# Reading a Minibinder Interface on Ureidoglycolate Hydrolase

An isoleucine at the very tip of the target chain, the last of three in a row, marks one edge of this binding site. The target is ureidoglycolate hydrolase from Bacillota, possibly a single domain of it, and the binder is an 80-residue miniprotein. Every structure and binding outcome here comes from computation, not from measurement.

Target sequence: MEPTALKKRIIQNINSDNFGKYGTVIEFTPGYREDFEIRVRQNDGGWRLAVFRVPNRTAQLMENHPNTKESFEPLQGTVLLIVAENSYPGQFEAFLLDKPVCLHEGVWHQVLALSVEAQVKIVENLEVRTEFHYFERDIEPIII

Starting binder: MSLKEKVEKIKKEIKEYLKKNNIKEYKIKEKKVGDDVLLTLILPEENEEVEEFVKELSKKYKIPAYKDEDENAEYIYIVI

In the starting model, the binder's third strand pairs with the target's tail, which ends at I144. Its first two strands meet target T78 and L96, and its fourth reaches target I10 and I11. Each design makes one substitution in the incumbent, the best binder so far, and is compared with it.

## Design 1: E69D

Would E69D be a gain or a loss for binding to the target?

Result: Neither one, the model predicts. Binder E69, on the third strand, has no lasting contact with the target. Aspartate keeps the negative charge on a shorter side chain and only grazes target K8 and I10, so little changes. The starting binder remains the incumbent.

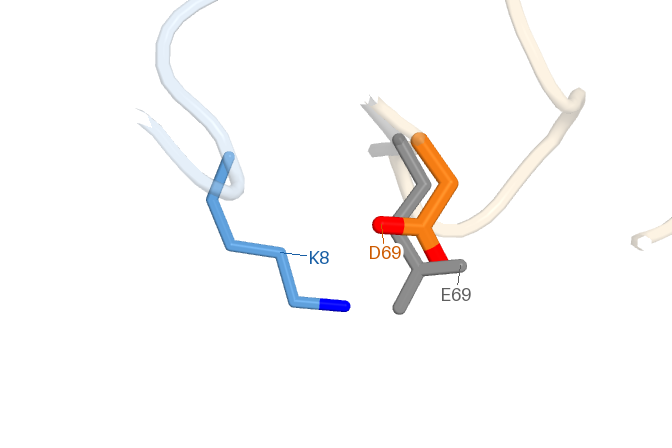
E69D beside target K8, with the old side chain gray, the new one orange and the target blue. These views use one predicted model apiece and draw its polar contacts as dashes; the text follows the consensus of the predictions, so the two can differ.

## Design 2: Y66L

Is the Y66L variant a weaker or stronger partner for the target?

Result: Far weaker, by prediction. Binder Y66, on the third strand, lies against target L114, P141, I142 and I143 and hydrogen bonds to the L114 backbone. With leucine, the model cannot place the binder reliably, so the new contacts are unknown. Losing both the broad ring and its hydroxyl is a plausible cause. The incumbent keeps tyrosine.

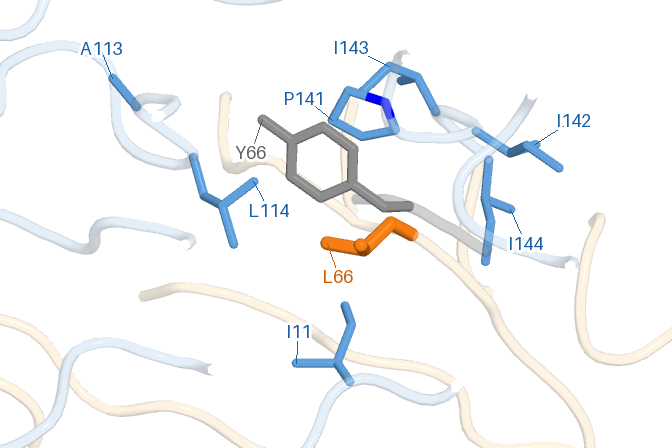
Y66L with target L114 and the tail from P141 to I144.

## Design 3: Y77W

How does Y77W classify: affinity-enhancing, affinity-reducing or neutral?

Result: Neutral, as computed. Binder Y77, on the fourth strand, rests against target I11, and tryptophan does the same. Elsewhere, binder D35 picks up a contact with target Q76. Either aromatic ring seems to cover the isoleucine adequately, and the substitution is not kept.

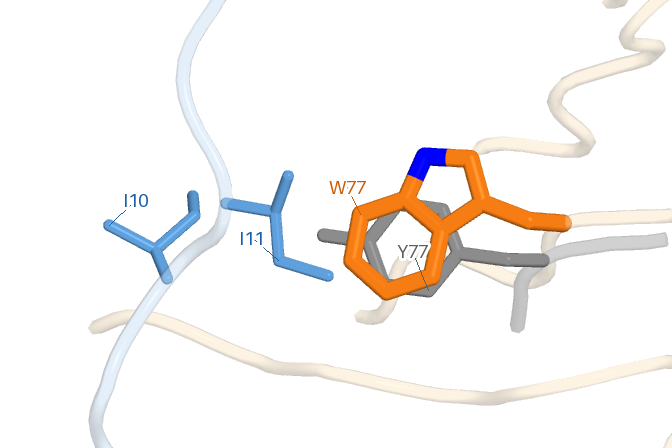
Y77W near target I10 and I11.

## Design 4: K67Y

If the binder carried K67Y, would it hold the target more firmly?

Result: No, it is expected to hold about as firmly as before. Binder K67 forms a backbone hydrogen bond with target I142 and leans on I142 and I144. Tyrosine preserves all of this, as suits a strand pairing that relies on main-chain atoms. Binder K31, Y66 and V79 lose touch with target L96, I142 and L114, respectively, at no evident cost. Lysine stays.

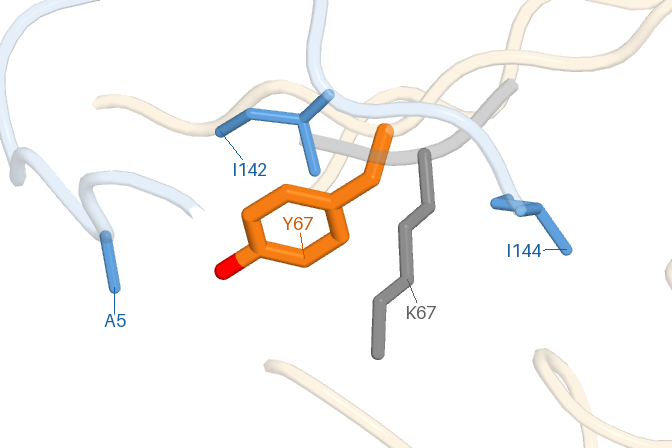
K67Y alongside target I142 and I144.

## Design 5: Y66V

Would Y66V bring a gain or a loss in binding?

Result: A predicted loss. Valine still touches target P141, I142 and I143, but gives up tyrosine's contact and hydrogen bond with L114. It appears too short to bridge the tail and the L114 loop. The contacts do not explain why leucine fares worse still. The incumbent is unchanged.

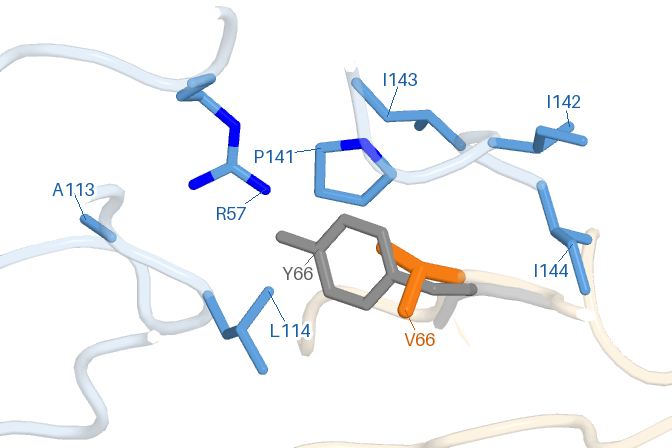
Y66V between target L114 and the tail residues P141 to I144.

## Design 6: E71Q

Does E71Q make the binder a weaker or stronger partner?

Result: Apparently neither, in the model. Binder position 71 sits in a loop and does not persistently engage the target as either glutamate or glutamine. Removing a charge outside the interface seems to matter little, and the substitution is dropped.

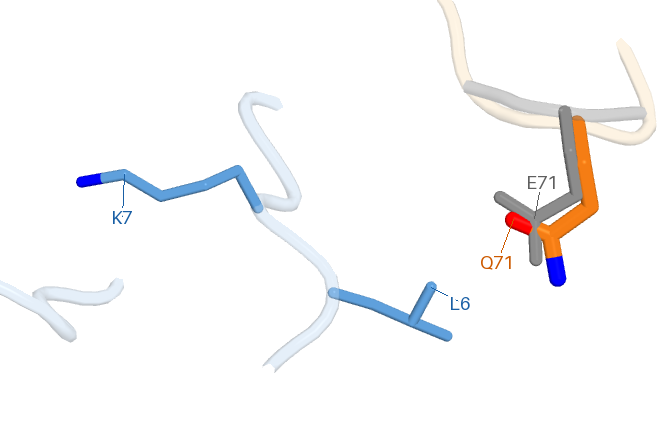
E71Q with target L6 and K7.

## Design 7: D68S

Is D68S affinity-enhancing, affinity-reducing or neutral?

Result: Affinity-enhancing, by a large predicted margin. Binder D68, on the third strand, hydrogen bonds to the backbone of target I10. Serine gives up that bond and sits against target K7 instead, while binder D35 loses its hydrogen bond to the target G77 backbone.

The design thus improves despite losing hydrogen bonds. One inference is that a carboxylate is costly to strip of water beside the nonpolar I10, and that a small, uncharged side chain lets the target's N-terminal segment settle more comfortably. The D68S design becomes the incumbent.

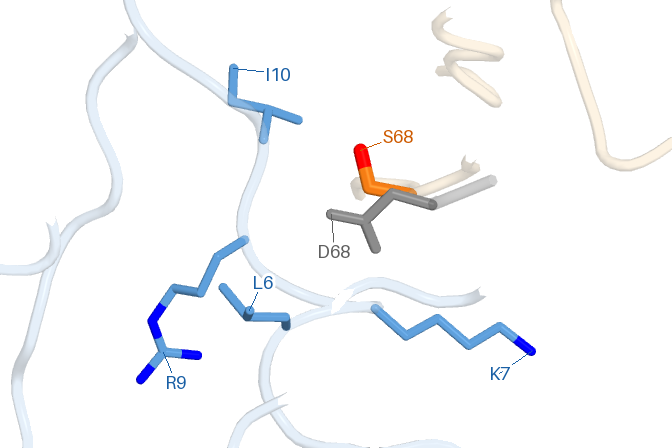
D68S near target L6, K7, R9 and I10.

## Design 8: K31I

With K31I, would the binder grip the target more firmly?

Result: No, the modelled grip is about the same. Binder K31, on the first strand, touches target N13, L96 and D98 and forms a salt bridge with D98. Isoleucine retains only the L96 contact. Salt bridges near solvent often add little, since water satisfies both charges well, and this one appears dispensable. The incumbent still keeps lysine.

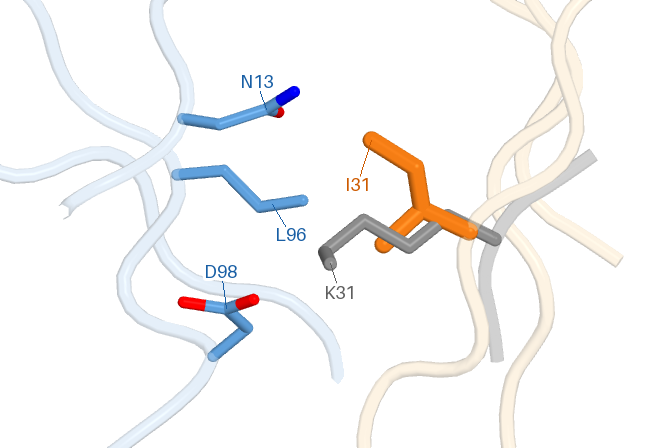
K31I facing target N13, L96 and D98.

## Design 9: E69K

Would E69K count as a gain or a loss for binding?

Result: A loss, according to the model. With serine now at position 68, binder E69 lies against target K7 and shares a backbone hydrogen bond with it. Lysine loses both interactions and merely brushes target K8 and I10. The target's K7, K8 and R9 form a positive stretch, so charge repulsion is a likely cause, consistent with the earlier tolerance of aspartate. Glutamate stays.

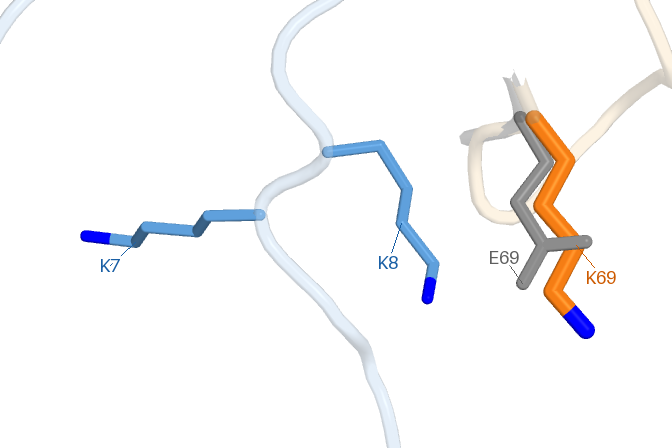
E69K next to target K7 and K8.

## Design 10: E51R

Is the E51R variant a weaker or stronger partner?

Result: Neither, the prediction suggests. Binder E51, on the second helix, makes only glancing contact with target I144, and so does arginine. Binder A65 gains a contact with I144, without apparent benefit. This fringe position seems indifferent to charge reversal, and the incumbent stands.

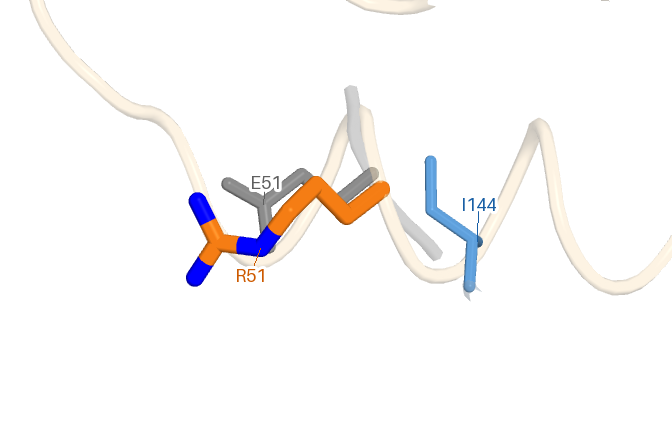
E51R near target I144.

## Design 11: E46D

Which class fits E46D: affinity-enhancing, affinity-reducing or neutral?

Result: Neutral, in the computed comparison. Binder E46, in a loop, just reaches target K7, and the shorter aspartate loses that touch. So faint a contact probably contributes little. The substitution is not carried forward.

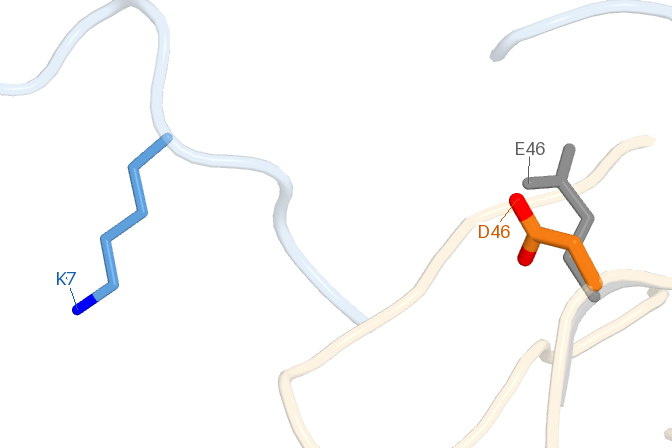
E46D with target K7.

## Design 12: V33S

Would a binder with V33S hold on more firmly?

Result: No, about as firmly as before, by prediction. Binder V33, on the first strand, meets target T78 and L96, and serine reaches both as well. Binder D35 regains its hydrogen bond to the target G77 backbone, while binder K31 loses contact with target N13. Either these shifts offset one another or the position does not need a nonpolar side chain. Valine stays.

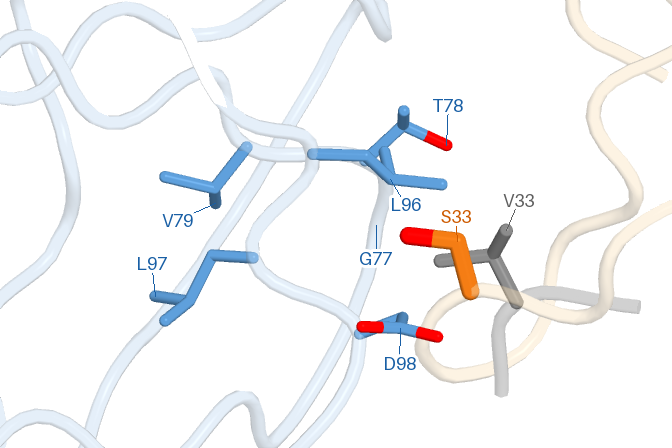
V33S opposite target T78, L96 and D98.

## Design 13: S68Y

Would S68Y be a gain or a loss for binding?

Result: A large predicted loss. Binder S68 touches target K7, whereas tyrosine spreads across R9, I10, I11 and P141, and binder D70 loses its contact with I10. Touching more of the target does not ensure a better fit: the ring may wedge between the target's N-terminal segment and its tail, disturbing the neighbouring contacts. Set beside aspartate's showing, this suggests that the position suits something both small and uncharged. The incumbent keeps serine.

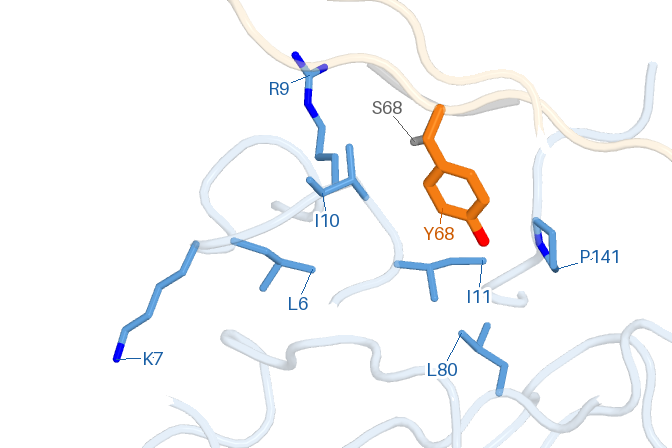
S68Y among target K7, R9, I10, I11 and P141.

## Design 14: T40I

Does T40I give a weaker or stronger partner for the target?

Result: Weaker, it appears from the model. Binder position 40, on the second strand, has no regular contact with the target as threonine or isoleucine, so the contacts do not explain the result. An effect on the binder's own sheet is possible but unproven. Threonine stays.

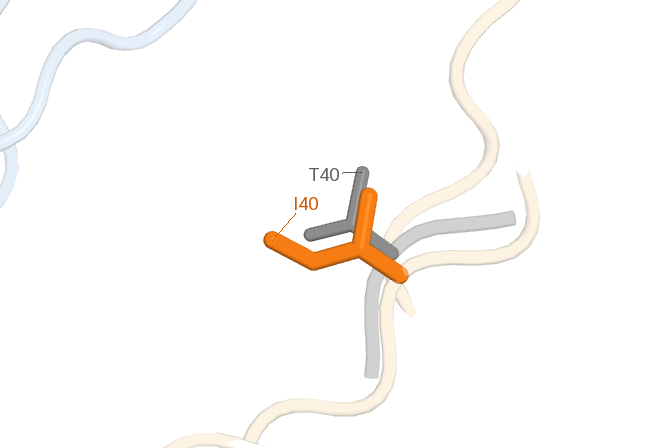
T40I, with no target residue close enough to be drawn.

## Design 15: Y66M

Should Y66M be classed as affinity-enhancing, affinity-reducing or neutral?

Result: Affinity-reducing, as modelled. Methionine reaches target L114 and P141, but loses tyrosine's contacts with I142 and I143 and its hydrogen bond to the L114 backbone. Valine holds the tail and misses L114; methionine holds L114 and misses much of the tail. Tyrosine seems to succeed by doing both, although these variants cannot separate the ring's contribution from the hydroxyl's. The incumbent is unchanged.

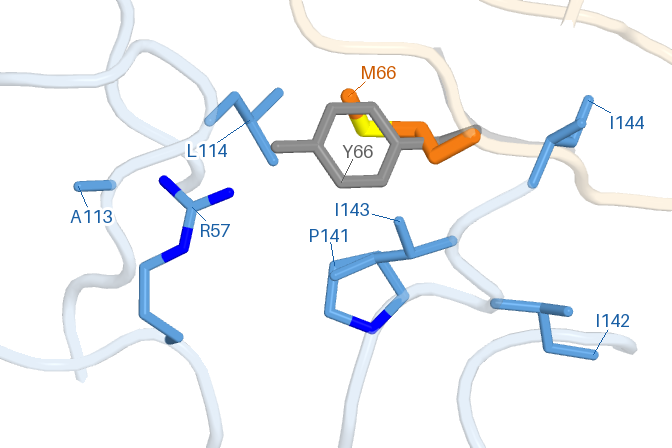
Y66M with target L114, P141, I142 and I143.

## Design 16: G34V

If G34V were in place, would the binder hold the target more firmly?

Result: Yes, more firmly, the model predicts. Binder G34, in the loop between the first two strands, has no side chain and no lasting target contact. Valine settles against target P74, a natural nonpolar partner. Binder D35 also gains a contact with target Q76 and recovers its hydrogen bond to the G77 backbone.

Each of those D35 interactions appears in an earlier design without improvement, which points to the P74 contact, or perhaps a stiffer loop, as the cause. This design, carrying D68S/G34V, becomes the incumbent.

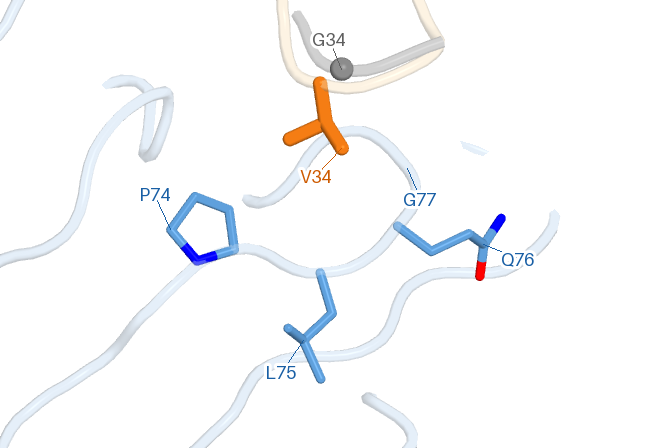
G34V beside target P74, L75, Q76 and G77.

## Design 17: E71Q

On the new incumbent, would E71Q be a gain or a loss?

Result: Neither one, by prediction. As before, neither glutamate nor glutamine at this binder loop position keeps in touch with the target. The charge seems unimportant in both backgrounds, and the substitution is not kept.

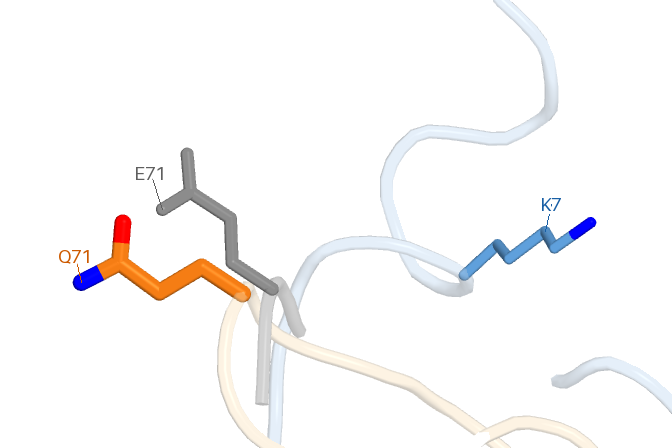
E71Q with target K7.

## What the target asks of a binder

The best design overall is D68S/G34V. It is predicted to bind far better than the starting binder, and its interface is modelled with confidence.

Final binder: MSLKEKVEKIKKEIKEYLKKNNIKEYKIKEKKVVDDVLLTLILPEENEEVEEFVKELSKKYKIPAYKSEDENAEYIYIVI

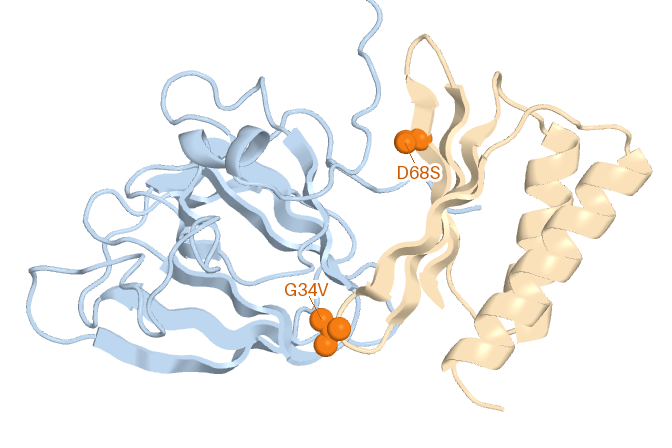
The final complex, with the target pale blue, the binder pale orange and the substituted side chains, V34 and S68, as orange spheres.

The predictions favor a binder strand that pairs with the target's tail, through backbone hydrogen bonds from binder A65 to I144 and from binder K67 to I142. Binder V54, K55 and I76 surround the terminal I144. Position 66 calls for tyrosine, which spans the tail and L114 and hydrogen bonds to the L114 backbone.

Along the target's N-terminal segment, the models prefer a small, uncharged serine at binder position 68 and an acid at 69, where glutamate forms a salt bridge with target K8 in the final complex. Either tyrosine or tryptophan at 77 serves against target I11. Across the site, they favor a nonpolar valine at 34 against target P74, with binder D35 and D36 hydrogen bonding to target G77 and T78.

Binder positions 31, 33, 46, 51, 67 and 71 tolerate the substitutions tried but gain nothing from them. The predictions argue against leucine, valine or methionine at 66, aspartate or a bulky ring at 68, a positive charge at 69 and, for reasons the contacts leave open, isoleucine at 40.